The target is an acyl carrier protein from Hymenobacteraceae.

Target sequence: MVTATAPSIAQKVVHIISRIKRIQPNRLRVTSQLHKELGFDTADVVDIILALEKRFKIVIPDEVPLNTVGDFVEYVSIHSKN

Starting binder sequence: SPEERQELRAAALEVMRTASELLEASDSPAERAHLLSLIEEGKEYLRNFDAPVMRPALERLRREIEEVRRR

All complex structures described here are computed, and every effect on binding is inferred from those models rather than measured.

## Trial 1: R17→M

R17→M likely disfavors complex formation to a large degree. In the starting binder, R17 on helix 1 forms a salt bridge with target E53 and a hydrogen bond to the backbone of target I60. Methionine retains much of the length of arginine but can make neither interaction, which may be why the variant cannot be placed reliably on the target.

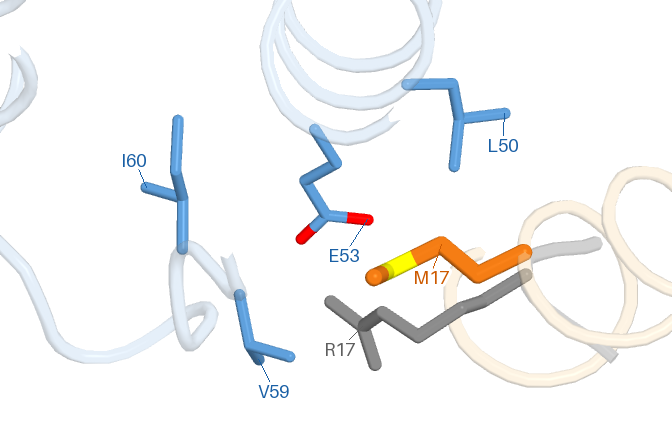
R17→M overlaid on the parent pose near target L50, E53, V59 and I60, with the old side chain in gray, the new one in orange and target residues in blue. Dashes in these pictures mark polar contacts in a single prediction; a bond that most other predictions lack is treated as absent in the text.

## Trial 2: L46→V

With L46→V, the predicted hold of the binder on the target tightens. Leucine at this helix 2 position rests against target T42 and V46, whereas valine reaches only T42. Elsewhere, binder R9 gains contact with target D62 and binder R17 settles against target E53, while binder R47 leaves target A43. The shorter side chain may let helix 1 seat more favorably. This variant becomes the parent sequence, on which further substitutions are made.

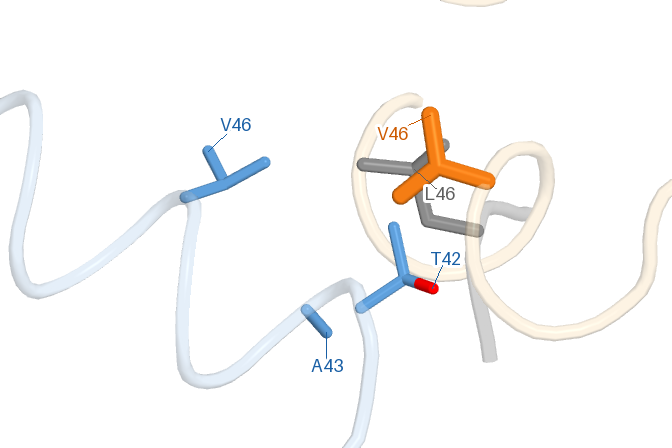
Binder substitution L46→V beside target T42, A43 and V46.

## Trial 3: L13→R

As for L13→R, the binder ends up binding far worse in the model. L13, on helix 1, lies against target V46 and D62. Arginine keeps these contacts, reaches target I49, and adds salt bridges with target E53 and D62. It also donates a hydrogen bond to the backbone of target I60, while binder R17 loses its own. The new interactions probably fail to repay the cost of competing with R17 and bringing a charge onto a hydrophobic patch.

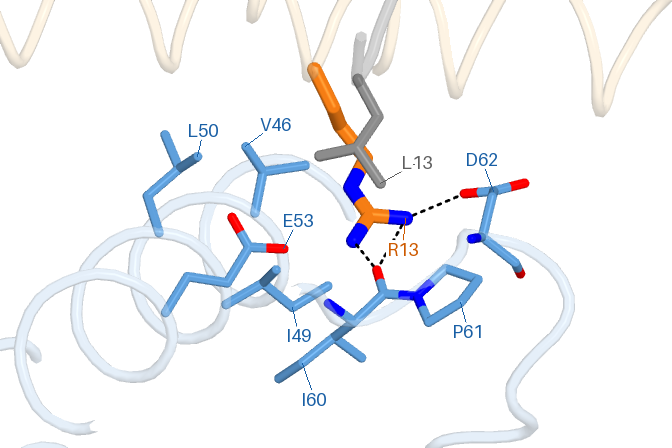
L13→R among target V46, I49, E53, I60 and D62.

## Trial 4: A10→R/G42→A

Predicted affinity following A10→R/G42→A turns out much lower. In the parent sequence, A10 on helix 1 only grazes target D62, and G42 on helix 2 has no persistent contact with the target. The variant has no well-defined binding mode. Arginine might crowd the interface, or alanine might disturb the packing of the binder's helices, but the two effects cannot be separated.

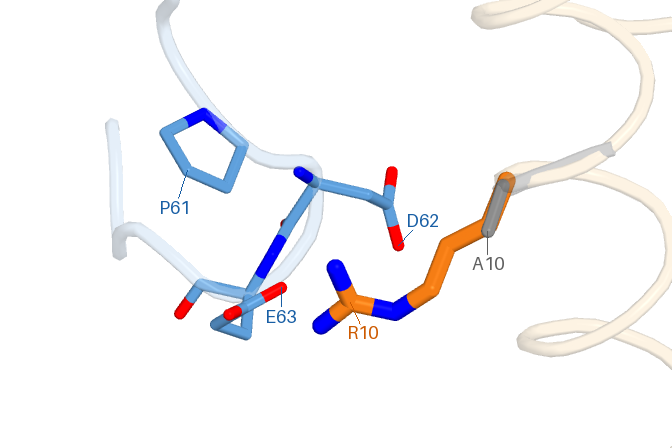
A10→R superimposed on the parent pose, with target P61, D62 and E63.

## Trial 5: E24→D/I65→V

E24→D/I65→V likely favors complex formation. On helix 1, aspartate preserves the packing and salt bridge that glutamate makes with target K54, while binder position 65, on helix 3, has no lasting target contact before or after. Binder K43 gains contact with target V46. A small adjustment in fit is plausible, although the contacts do not show which substitution is responsible. Both are carried forward in the parent sequence.

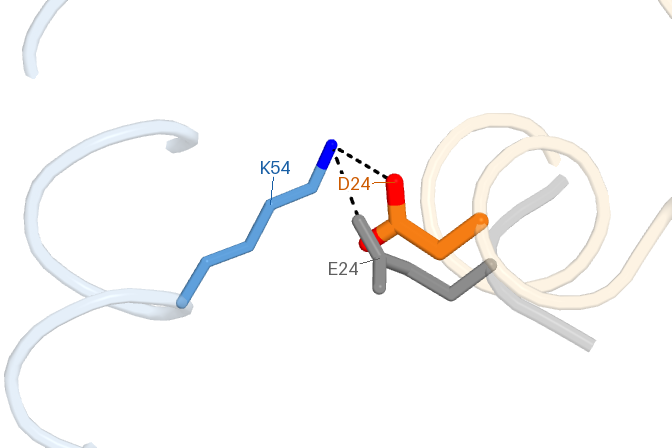
E24→D next to target K54.

## Trial 6: A10→H

With A10→H, the modelled hold of the binder on the target loosens. Alanine makes marginal contact with target D62, and histidine finds no consistent partner despite its greater reach. A small residue may suit this position better, perhaps because alanine also stabilizes helices, but the contacts alone explain little of the decline.

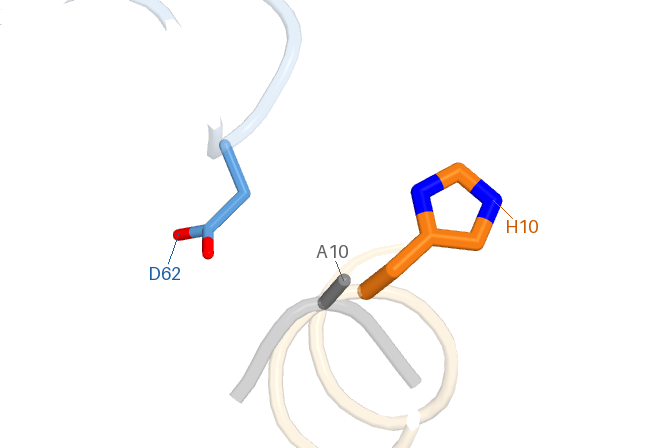
A10→H alongside target D62.

## Trial 7: R17→F

After R17→F, the binder is expected to end up binding far worse. In the parent sequence, R17 lies along target L50 and E53, pairing its charge with E53 and hydrogen bonding to the backbone of target I60. Phenylalanine offers a packing surface but no charge or side-chain donor. No dependable arrangement of the complex emerges, suggesting that hydrophobic bulk cannot replace the polar interactions.

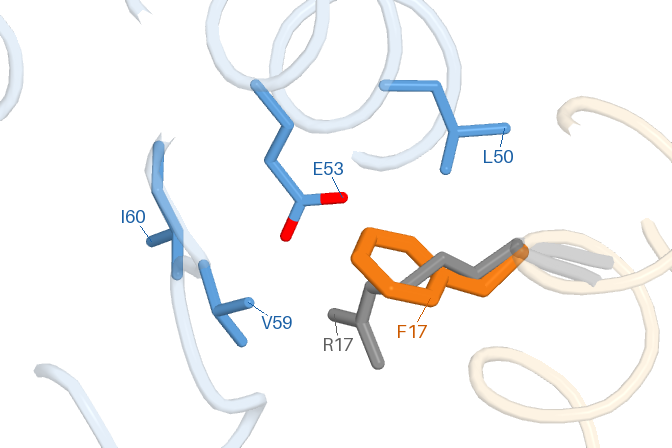
R17→F overlaid on the parent pose, with target L50, E53, V59 and I60.

## Trial 8: R17→Q

Computed affinity following R17→Q turns out much lower, and the position of the binder becomes uncertain. Glutamine can donate hydrogen bonds, but it is neutral and shorter than arginine. Together with the methionine and phenylalanine variants, this suggests that engaging target E53 and the I60 backbone at once takes both reach and positive charge.

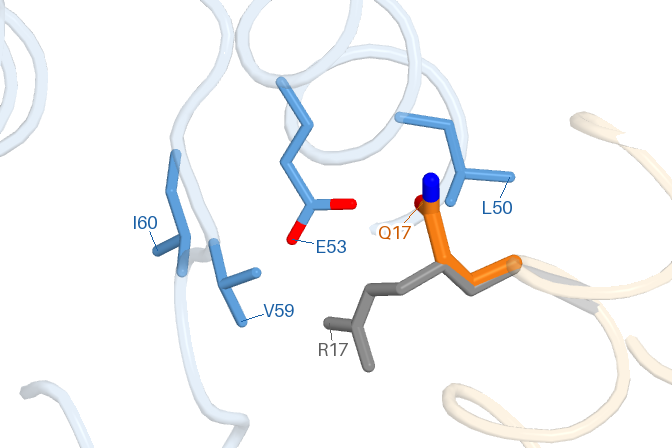
R17→Q placed on the parent pose near target L50, E53, V59 and I60.

## Trial 9: R9→H/S20→R

R9→H/S20→R likely disfavors complex formation strongly. Both positions lie on helix 1 of the parent sequence, where R9 forms a salt bridge with target D62 and S20 a hydrogen bond with target K54. Mostly neutral histidine would weaken the former, and arginine would bring a bulky positive group toward the target lysine. Either could contribute, and the modelled complex is too uncertain to assign new contacts.

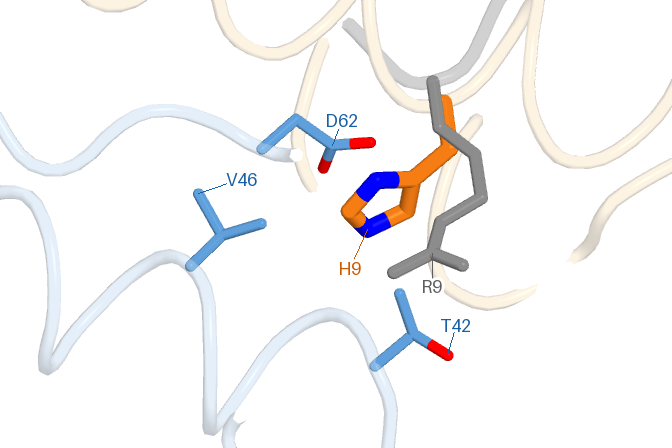
R9→H with target T42, V46 and D62.

## Trial 10: S20→D

With S20→D, the predicted hold on the target loosens considerably. The serine hydrogen bond to target K54 becomes a salt bridge, an apparently favorable exchange that does not account for the result. One possibility is that aspartate is costly to strip of water near target L50. Another is that it repels binder D24, which sits a helical turn away and already pairs with the same lysine.

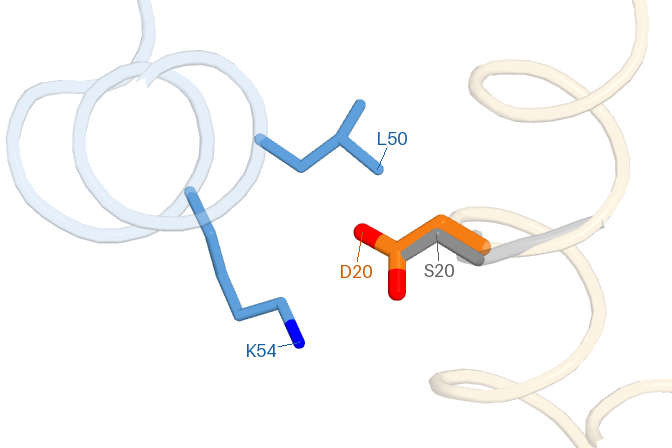
S20→D beside target L50 and K54.

## Trial 11: D24→F

As for D24→F, the binder ends up with far worse predicted binding. The substitution removes the carboxylate that pairs with target K54, and no convincing bound orientation remains. Since both aspartate and glutamate form this salt bridge, the loss of charge is a reasonable explanation, although the bulk of the ring may also interfere.

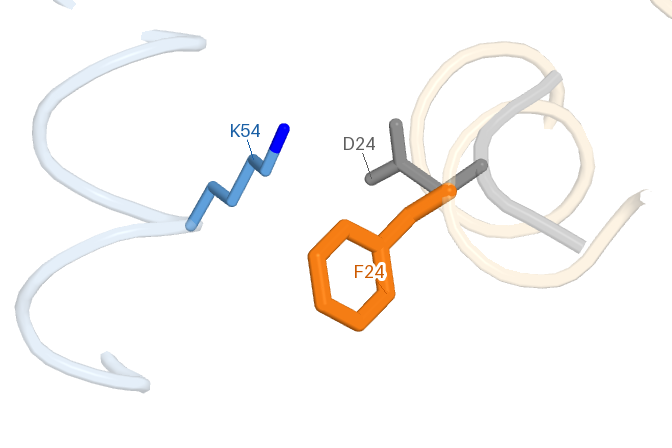
D24→F near target K54.

## Trial 12: Q6→N/K43→F

Modelled affinity following Q6→N/K43→F turns out much lower. Binder Q6, on helix 1, hydrogen bonds to target D62, while binder K43, on helix 2, runs across target A43 and V46 to a salt bridge with target D47. Asparagine may be too short for the hydrogen bond, and phenylalanine cannot pair with an acid. The variant lacks a reliable placement, and neither substitution is tested alone.

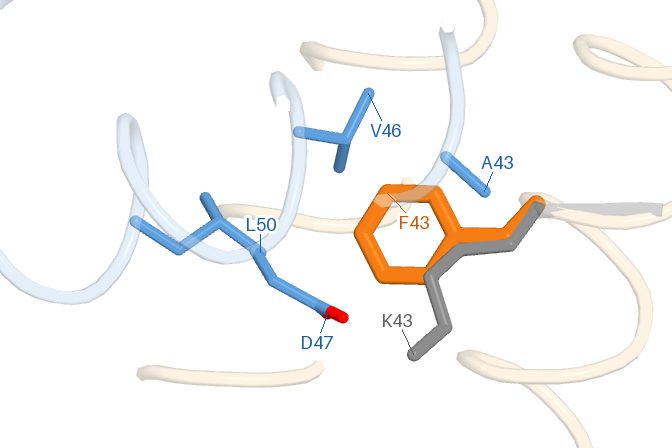
K43→F superimposed on the parent pose, with target A43, V46, D47 and L50.

## Trial 13: R47→S

R47→S likely disfavors complex formation by a wide margin. In the parent sequence, R47 extends from helix 2 to form a salt bridge with target D41. Serine is short and uncharged, and merely brushes target A43. The size of the penalty suggests that charge pairing matters even at this end of the binding site.

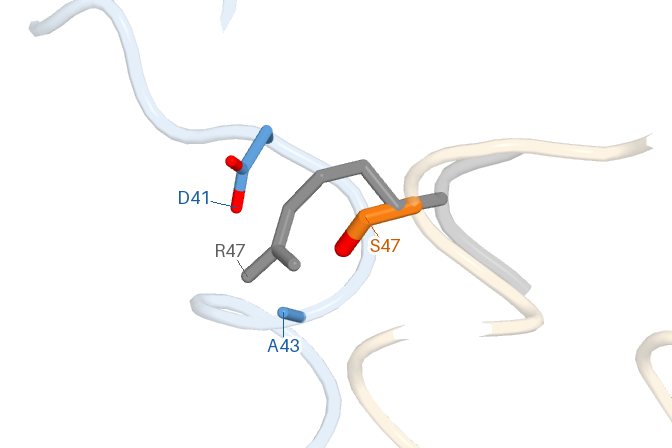
R47→S with target D41 and A43.

## Trial 14: S20→Y/D24→E

With S20→Y/D24→E, the computed hold of the binder loosens sharply, leaving its orientation unresolved. Both original residues engage target K54. Glutamate at binder position 24 maintains that salt bridge in earlier designs, so crowding by the large tyrosine is a plausible cause. Tyrosine is not tested alone, however, and the return to glutamate may also carry a cost.

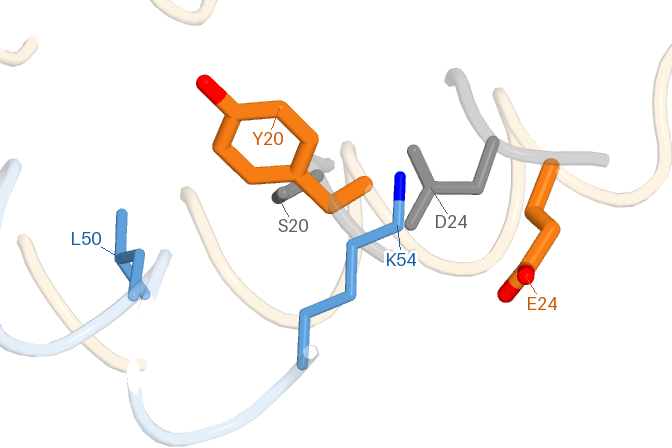
S20→Y/D24→E beside target L50 and K54.

## Trial 15: L13→I

With L13→I, the binder is predicted to end up binding worse. Leucine contacts target V46, I49 and D62, whereas isoleucine no longer reaches I49. Binder R17 also loses its hydrogen bond to the target I60 backbone, and binder K43 its contact with target V46. Because the two isomers are alike in size and hydrophobicity, branching closer to the backbone probably impairs the fit.

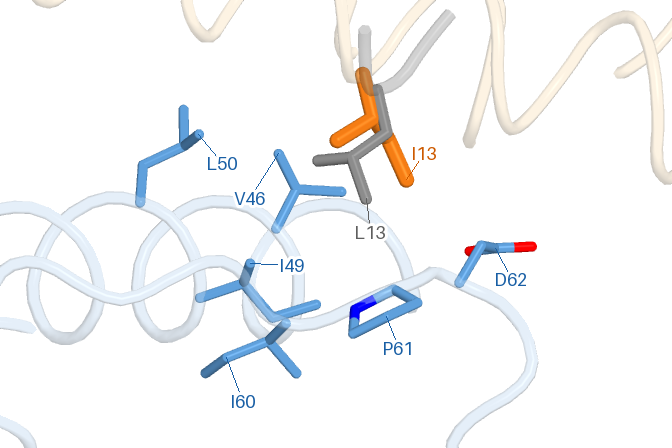
L13→I among target V46, I49, L50, I60 and D62.

## Trial 16: K43→Y

Expected affinity following K43→Y turns out much lower. Lysine suits this part of the target because its aliphatic stem covers A43 and V46 while its amino group pairs with D47. Tyrosine is broader, stiffer and neutral. The absence of a well-determined complex suggests that its hydroxyl cannot stand in for the charge, or that its ring does not fit.

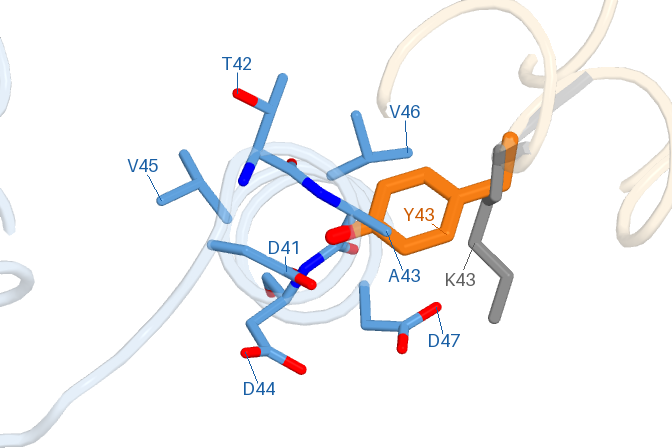
Binder K43→Y overlaid on the parent pose, with target residues D41 through D47.

## Trial 17: L13→V

L13→V likely disfavors complex formation severely. Of the leucine contacts with target V46, I49 and D62, only a faint touch on V46 survives. Binder R17 also loses its packing against target E53, as does binder K43 against target V46. Valine branches like isoleucine but is shorter, so its larger penalty is consistent with leaving more of the hydrophobic patch uncovered.

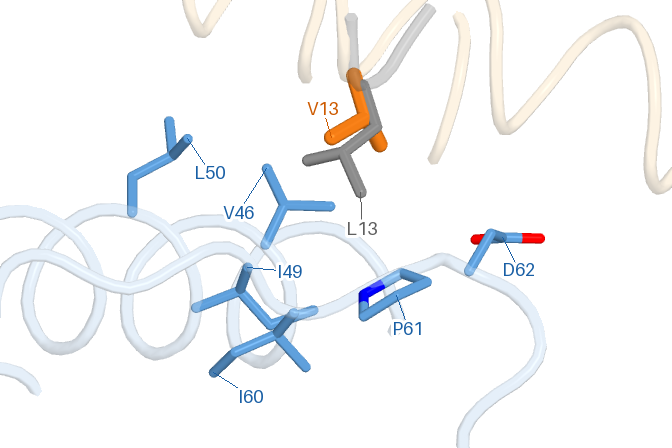
L13→V with target V46, I49, L50, I60 and D62.

## Trial 18: Q6→Y/K43→Y

With Q6→Y/K43→Y, the predicted hold on the target loosens greatly. The substitutions replace the glutamine that hydrogen bonds to target D62 and the lysine that pairs with target D47, and no trustworthy bound geometry results. K43→Y alone causes a large decline in trial 16 and could suffice here, so the effect of tyrosine at binder position 6 remains unknown.

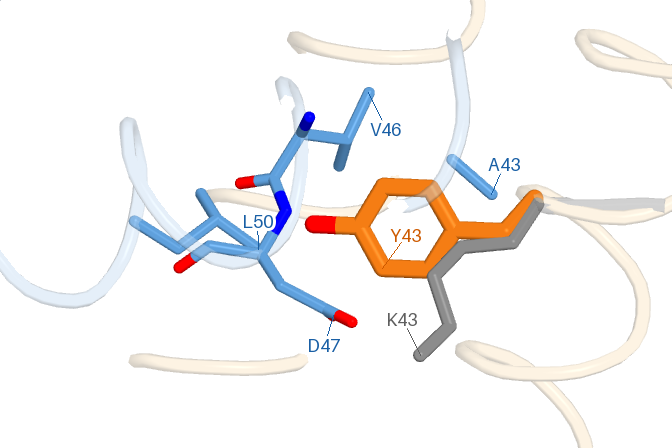
K43→Y placed on the parent pose near target A43, V46, D47 and L50.

## Trial 19: R9→Y

As for R9→Y, the binder ends up binding far better in the model. Arginine lies against target D62 and forms a salt bridge with it. Tyrosine gives up the charge pairing but keeps the contact, and also spreads over target T42 and V46. On helix 2, binder V46 gains contact with target A43, while binder K43 loses target V46. Covering this largely nonpolar surface with a ring appears to be worth more than the salt bridge, and the substitution is retained.

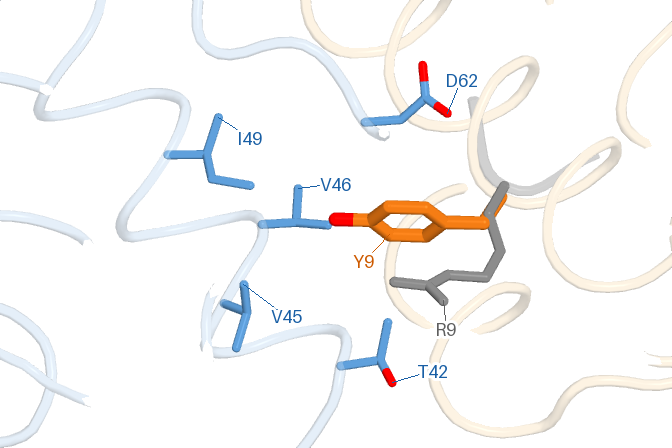
R9→Y among target T42, V45, V46, I49 and D62.

## The final design and the preferences of the target

The best design overall is the variant from trial 19, which carries R9→Y/E24→D/L46→V/I65→V and is predicted to bind far better than the starting sequence.

Final binder sequence: SPEERQELYAAALEVMRTASELLDASDSPAERAHLLSLIEEGKEYVRNFDAPVMRPALERLRREVEEVRRR

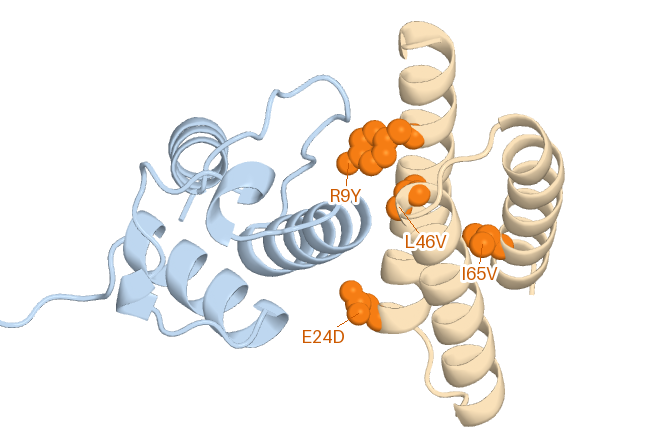
The whole final complex, with the target in pale blue, the binder in pale orange and the side chains that differ from the start as orange spheres.

The predictions favor a binder that covers the surface around target T42 and V46 with closely fitted, largely nonpolar side chains. Helix 1 supplies Y9, L13 and M16, the last of which is not varied here. Tyrosine is preferred to arginine at binder position 9, and leucine to isoleucine, valine or arginine at position 13. On helix 2, valine serves better than leucine at position 46, opposite target T42 and A43.

Around this center, the models favor complementary charges. The best-supported requirement is arginine at binder position 17, which engages both target E53 and the backbone of target I60. Long, positive side chains at binder positions 43 and 47 meet target D47 and D41, respectively, and an acidic residue at binder position 24 meets target K54. Binder Q6 adds hydrogen bonding to target D62, although its contribution is not isolated.

The predictions argue against replacing these charged anchors with neutral or aromatic residues, and for keeping binder positions 10 and 20 small and uncharged. They also discourage adding salt bridges for their own sake: those introduced at positions 13 and 20 accompany much weaker predicted binding, whereas exchanging the one at position 9 for broader packing accompanies a large predicted gain.